A phenylalanine on a helix of the flagellar basal body rod protein FlgB, from a Deltaproteobacteria bacterium, is the most distinctive residue of this site, offering its ring to the last helix of a 92-residue minibinder. All structures and binding effects here are computed estimates that only experiments could confirm.

Target: MRIFGPVIQGLGQALDLYQTRHRVLAENIANAETPGYRARDLDFGSALQRAFDGGVESGAADDAQPVVDTHAAVKVDGNSVDIDTEMARLSQNALKIVALSQIIAKKYAGLRAVITDGRS

Starting binder, the first baseline: DDEDDLAELIKFVQDLLVKYIKQYDKLAKQSGGSDYFKKKRKKFQKKIKEVKGYEDELEELAEKIEDADDEEEEELEQKLIKIIIKLLLLFD

Backbone model:
């Protein structure tokens, strides 16, 4: 548990990053037919690295700002959203959120059971 | 303990990769055999073997942590964190 303190906190930061990404991907989908709209995403590699390298005060989730996805193809109307790809990415991101939430909830449930009810 | 927590993390990563493979297989079928979804499925099928390698490394670290002094424990924590980052990036 002691060695897992920074890891658990980093997983919480990762969960926040995936939740932020979920909103960004949903916004892309909502603008799939908006002329000139450019799909956005988070730079996960650097944000995740900062979450674990910087320790508790890194603020990786707060520091992660959506950037234009420069690898997305731009359509004739200037829009770069591929709705099928974005829906797949949203679905994947939802699975990551569920998986991390379950891991984190199990750790906190153990702590909570000791604190709130030492008898059961 | 730390060994149970690591095993639980590895199990969740493995289970999630299986779910991704199934999801991309379904999407490939629904899209009439899209190369994008097929390539993603194959990517995650290969990643499962990488998880097993990380599992072995984590088990070795857990054994070393049991005997570590304070300075050695800090070095082992850094290695553990690197492996955790690699596991999370498997889903990119």
């Amino acid at each position: 548990m002691r060695i897992f303190g920074p890891v658990i906190q980093g997983l919480g930061q990762a969960l926040d990053l995936y939740q932020t990404r979920h909103r960004v991907l949903a916004e892309n989908i909502a603008n799939a037919e908006t002329p000139g709209y450019r799909a956005r995403d988070l730079d996960f590699g650097s944000a995740l690295q900062r979450a674990f390298d910087g320790g508790v005060e890194s603020g990786a989730a707060d520091d992660a700002q959506p950037v234009v996805d420069t690898h997305a193809a731009v359509k004739v109307d200037g829009n770069s959203v591929d709705i099928d790809t974005e829906m797949a990415r949203l679905s994947q991101n939802a699975l990551k959120i569920v998986a991390l939430s379950q891991i984190i909830a199990k750790k906190y449930a153990g702590l909570r059971a000791v604190i709130t009810d030492g008898r059961s | 303990d730390d060994e149970d927590d690591l095993a639980e993390l590895i199990k969740f990563v493995q289970d999630l990769l299986v779910k991704y493979i199934k999801q991309y297989d379904k999407l490939a079928k629904q899209s009439g055999g899209s190369d994008y979804f097929k390539k993603k499925r194959k990517k995650f099928q290969k990643k499962i073997k990488e998880v097993k390698g990380y599992e072995d490394e984590l088990e070795e670290l857990a054994e070393k942590i049991e005997d570590a002094d304070d300075e050695e424990e800090e070095e082992l924590e850094q290695k553990l964190i690197k492996i955790i980052i690699k596991l999370l990036l498997l889903f990119d």

Binder D2 hydrogen-bonds to the backbone of target M1, while Y36 rests on target T85 and I81 on target F52. May I ask whether D2S+Y36E+I81V is bad news for binding?

Prediction: Yes, it's bad news. The mutant finds no reliable pose. Valine may reach the ring less well, but any of the mutations could be responsible.

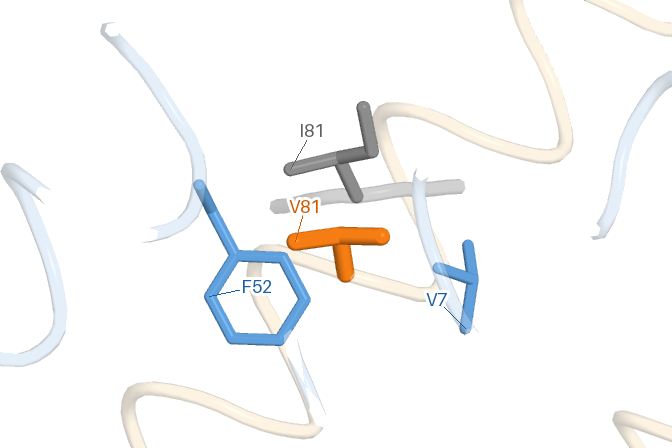
I81V overlaid on the earlier pose near target V7 and F52, with the old side chain gray, the new one orange and target residues blue. Throughout, dashed lines are the polar contacts of just the one model drawn; the text goes by what most predictions agree on, which may be fewer bonds.

Binder E8 forms salt bridges with target K106 and K107, and D2 bonds to target M1. Does D2N+E8K weaken binding?

Prediction: Yes, it does, and the placement becomes uncertain. A lysine facing two lysines probably trades attraction for repulsion, though D2N may contribute.

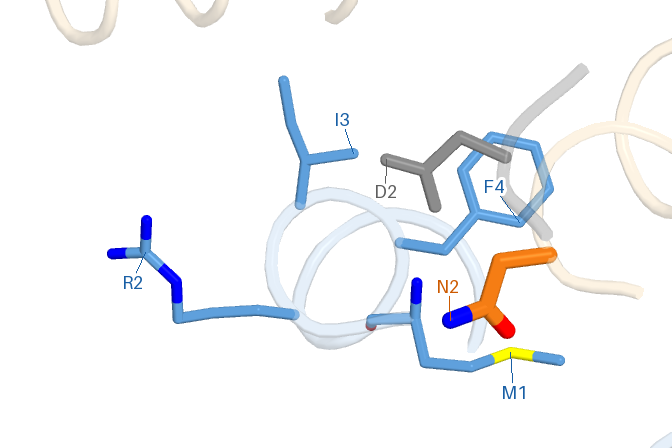
D2N overlaid on the earlier pose, with target M1, R2, I3 and F4.

Binder L88 lies against target L11, L48 and F52, I65 touches target I3, and D2 has its bond to target M1. If we introduced D2W+I65L+L88H, should we expect improvement?

Prediction: No, expect a decline. No dependable complex emerges. Polar histidine seems ill suited to that greasy patch, although it is not tested alone.

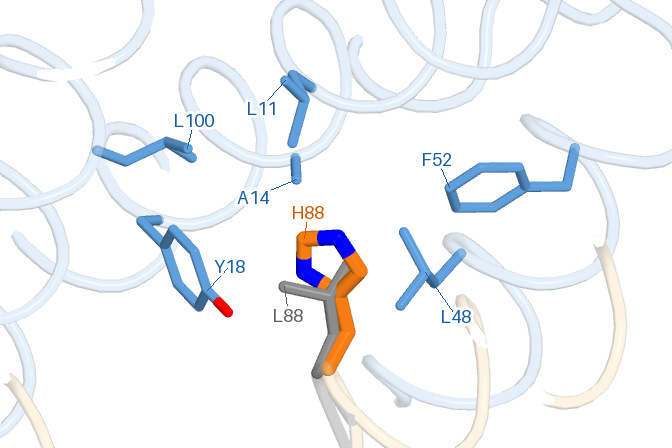
L88H among target L11, L48, F52 and their neighbors.

Binder I84, in the third helix, contacts target V7 and F52. Is I84V bad news for binding?

Prediction: No, it's good news, and this becomes the baseline. Valine keeps both partners. Binder F12 gains target L100, while D5 stops packing against target K107. Removing one methyl group may let the helices settle more comfortably.

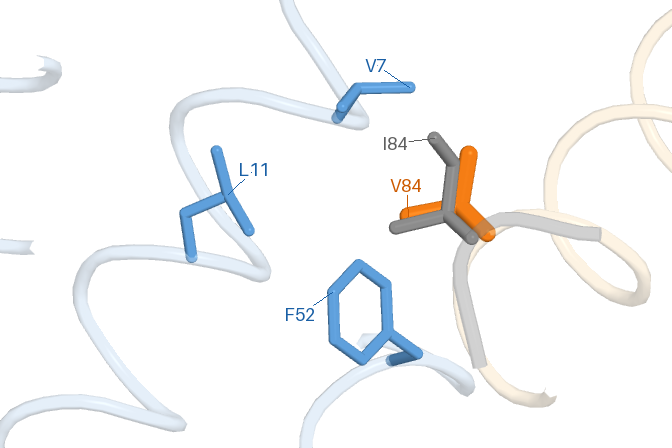
I84V beside target V7, L11 and F52.

Binder Y20 leans on target Q92 and L95 and hydrogen-bonds to the Q92 backbone, while D1 has no lasting partner. Does D1A+Y20Q weaken binding?

Prediction: Yes, it does, leaving no trustworthy pose. Losing the broad aromatic surface is the likelier cause, since flexible glutamine covers a helix less well.

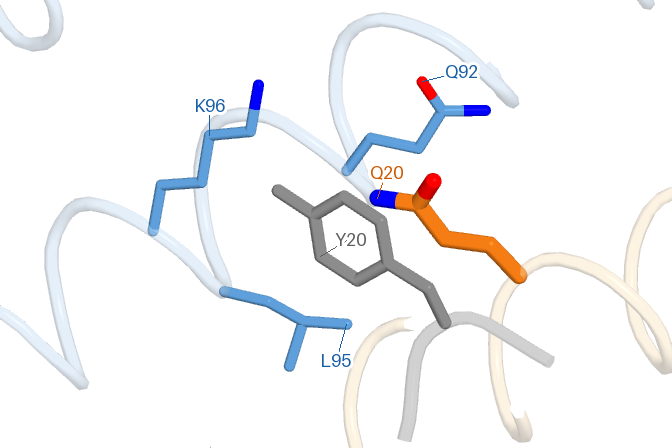
Y20Q with target Q92, L95 and K96.

Binder L6 touches target F4, and F37, in the second helix, touches target A88. Should we expect L6I+F37Y to improve the binder?

Prediction: No, expect no meaningful change, so the baseline stays. I6 only grazes target I3, and Y37 brushes target D84 and T85. Binder D5 regains its packing on target K107, perhaps offsetting contacts lost by binder L16, Y36 and L88.

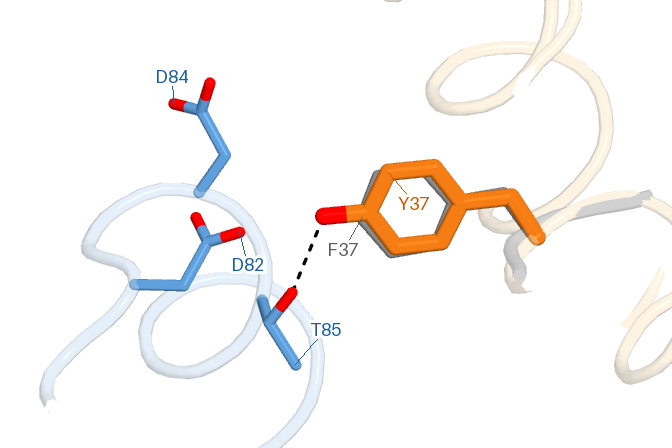
F37Y near target D82, D84 and T85, with the old binder overlaid on the new pose.

Binder Y20 still sits on target Q92 and L95. Might I ask whether Y20A alone is bad news for binding?

Prediction: Yes, it's bad news. The binder loses any well-defined placement. This isolates position 20 and suggests that a methyl group cannot fill the space the ring occupies.

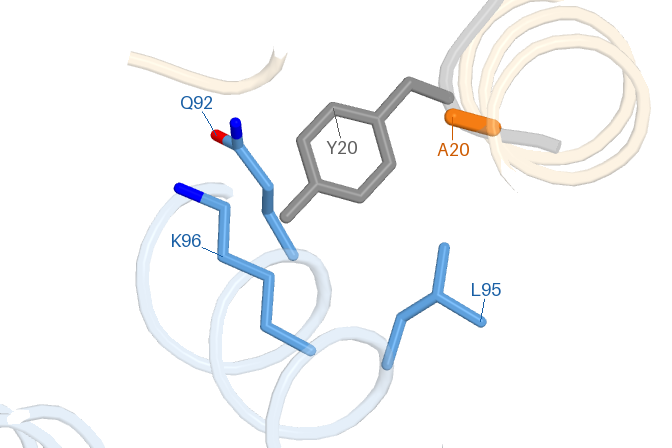
Y20A opposite target Q92, L95 and K96.

In the binder's first helix, L6 meets target F4, L16 meets target L95, K96 and A99, and Y24 meets target Q92. Does L6R+L16I+Y24F weaken binding?

Prediction: Yes, it does, and no convincing pose remains. Arginine brings charge to a nonpolar contact and phenylalanine lacks tyrosine's hydroxyl, but the effects cannot be separated.

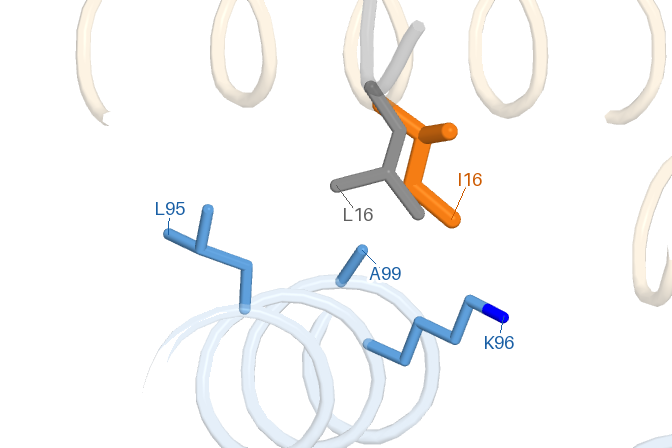
L16I with target L95, K96 and A99.

Binder D5 touches target F4 and pairs with target K107, while L16 spans target L95, K96 and A99. If we introduced D5V+L16I, should we expect improvement?

Prediction: Yes, improvement is expected, and both mutations join the baseline. V5 rests against target K107, and I16 keeps only target L95. Binder L9, K19 and Q23 gain target I103, L95 and A88, respectively. Binder E8 loses its bridge to target K107, and Y20 loses its backbone bond and target L95. Nonpolar packing along the helix may outweigh these losses, though neither mutation can take sole credit.

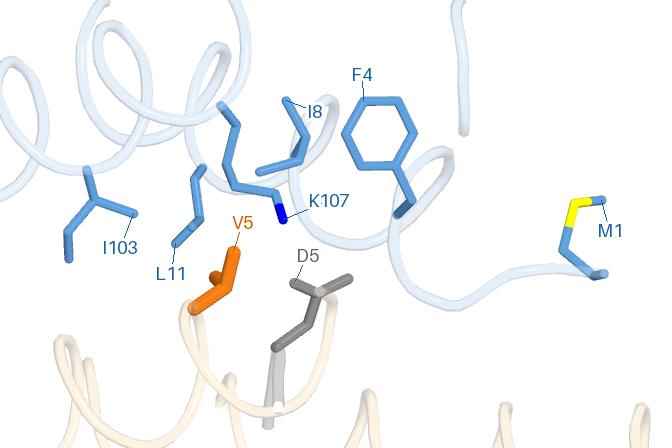
D5V amid target F4, I8, I103 and K107.

Binder L76, in the third helix, has no consistent target contact. Is L76I bad news for binding?

Prediction: No, neither good nor bad, and it is not kept. Isoleucine reaches target I3, while binder F12 gains target Q102 and E77 gains target P6. These additions apparently matter little.

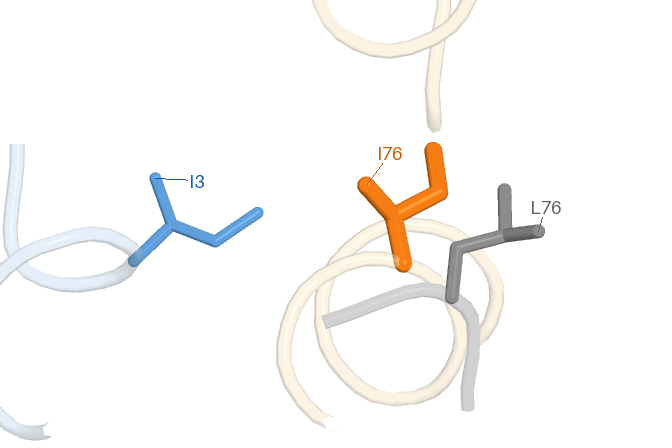
L76I next to target I3.

Binder I16 contacts target L95, and Y24 both lies against and hydrogen-bonds to target Q92. Does I16L+Y24R weaken binding?

Prediction: Yes, severely, with no credible pose left. Leucine occupies position 16 in earlier baselines, so suspicion falls on arginine, which probably cannot replace the ring's flat contact.

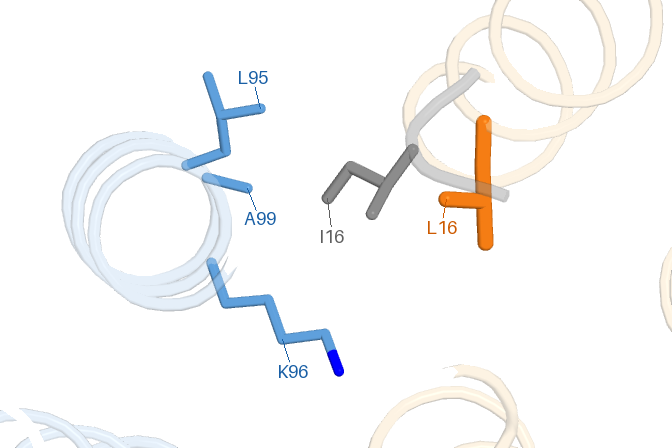
I16L facing target L95, K96 and A99.

Binder I16 again starts against target L95. Should we expect I16Y to improve the binder?

Prediction: No, expect a decline. Tyrosine merely skims target Q92, L95 and K96. Binder F12, K19 and Y20 lose target I103, L95 and Q92, respectively, despite new contacts near the target's N-terminus. The ring may be too bulky for the helices to lie close.

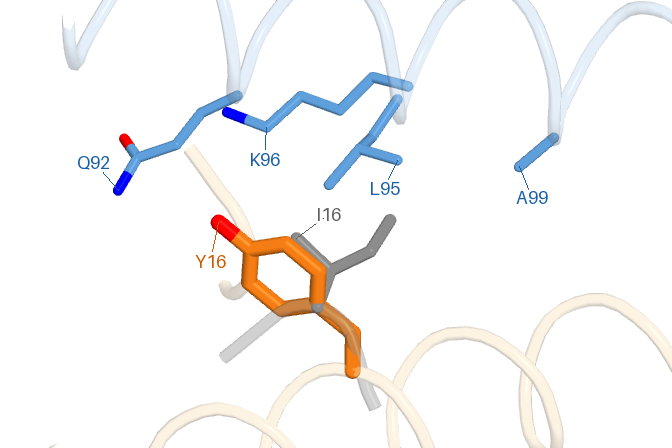
I16Y with target Q92, L95, K96 and A99.

Binder E73 forms a salt bridge with target R2. Could you tell me whether E73K is bad news for binding?

Prediction: No, neither good nor bad, so E73 stays. Lysine finds no regular partner, and binder Q23 gains a hydrogen bond to target S91. The bridge to the target's terminal loop seems dispensable.

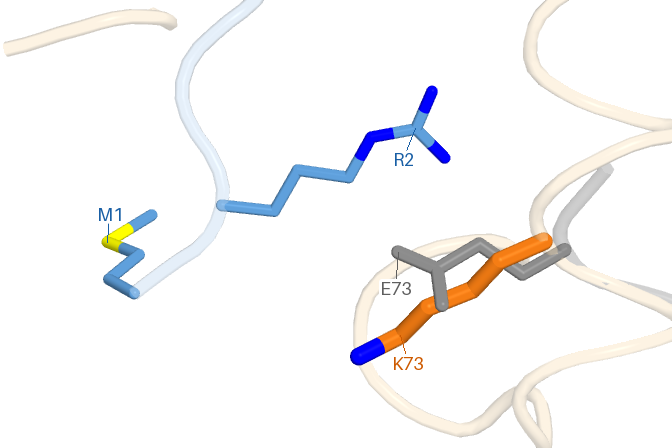
E73K near target M1 and R2.

Binder L6 now lacks a stable contact, and F12 lies on target A99 and I103. Does L6Y+F12A weaken binding?

Prediction: No, it strengthens it, and the baseline takes both mutations. Y6 reaches target V7, while A12 only brushes target A99 and I103. Added surface at 6, reduced crowding at 12, or both could explain the gain.

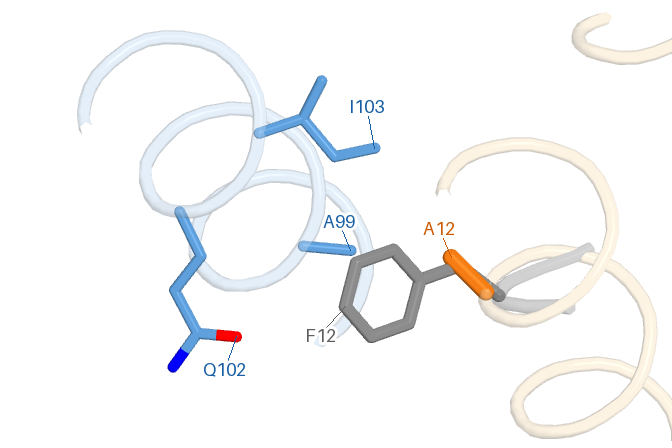
F12A beside target A99, Q102 and I103.

Binder A7 and Q45 have no lasting partners, and F37 grazes target D84 and T85. If we introduced A7L+F37Y+Q45K, should we expect improvement?

Prediction: No, expect a decline. L7 and K45 remain unengaged, Y37 lightly meets target D82, D84 and T85, and binder D2 gains target M1. These contacts do not explain the result.

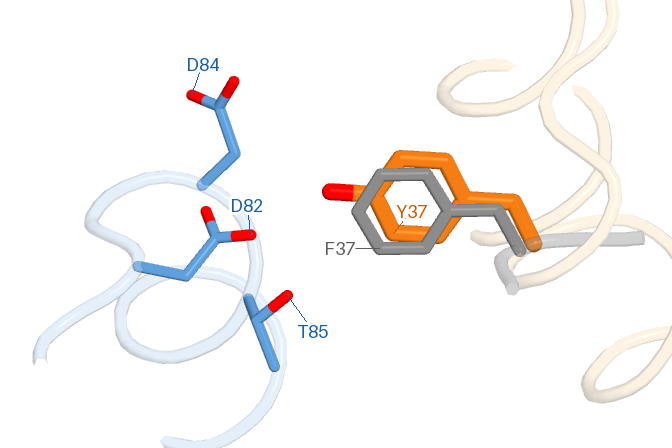
F37Y with target D82, D84 and T85.

Binder D1 faintly touches target K107, Y36 skims target T85 and R89, and D67 has no regular contact. Is D1S+Y36K+D67S bad news for binding?

Prediction: No, it's good news, and all three mutations are kept. S1 makes a backbone hydrogen bond to target K107, K36 forms a salt bridge with target D82, and S67 stays unengaged. The charge pair is a plausible contributor, but is not isolated.

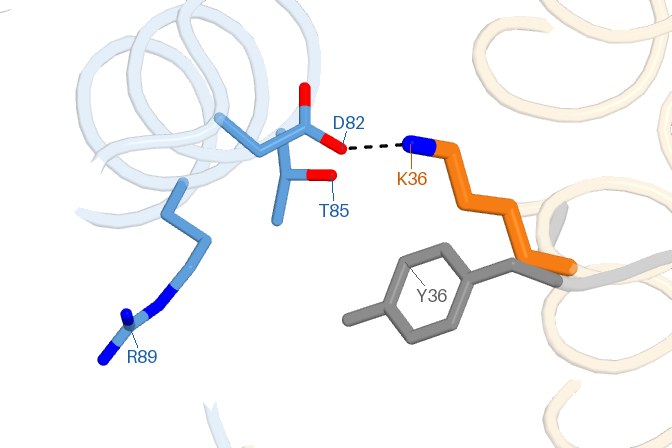
Y36K near target D82, T85 and R89.

The best design overall carries D1S+D5V+L6Y+F12A+L16I+Y36K+D67S+I84V. It is predicted to bind far better than the start, with a confidently modelled interface.

Final binder: SDEDVYAELIKAVQDILVKYIKQYDKLAKQSGGSDKFKKKRKKFQKKIKEVKGYEDELEELAEKIESADDEEEEELEQKLIKIVIKLLLLFD

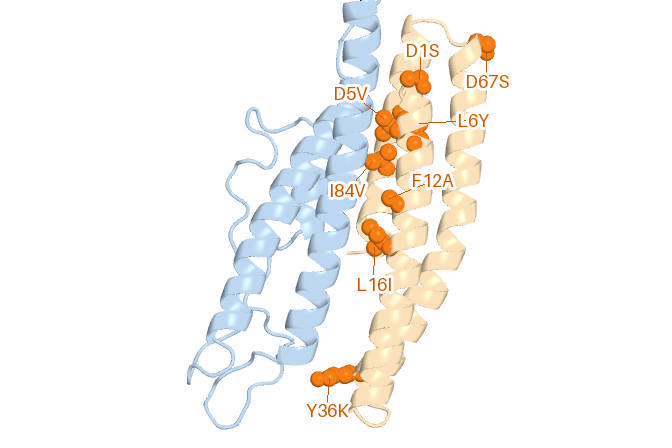
The final complex, target pale blue and binder pale orange, with side chains that differ from the start as orange spheres.

What does this target want from a binder? The predictions favor aliphatic side chains at binder 81, 84, 85, 88 and 89, covering target F52 and L48, with valine preferred to isoleucine at 84. Along the first helix, they favor a compact hydrophobic residue at 16 against target L95, and tyrosines at 20 and 24 around target Q92. Binder V5 and L9 add packing on target I8 and I103, and a large residue at 6 works together with a small one at 12.

Complementary charges border this surface: binder D2, E8, K36, E77 and D92 pair with target K107, K106, D82, R2 and R21, respectively, though none is tested alone. The clearest things to avoid are alanine at 20 and tyrosine at 16. On the weaker evidence of combined mutations, the predictions also discourage lysine at 8, glutamine at 20, arginine at 24 and histidine at 88.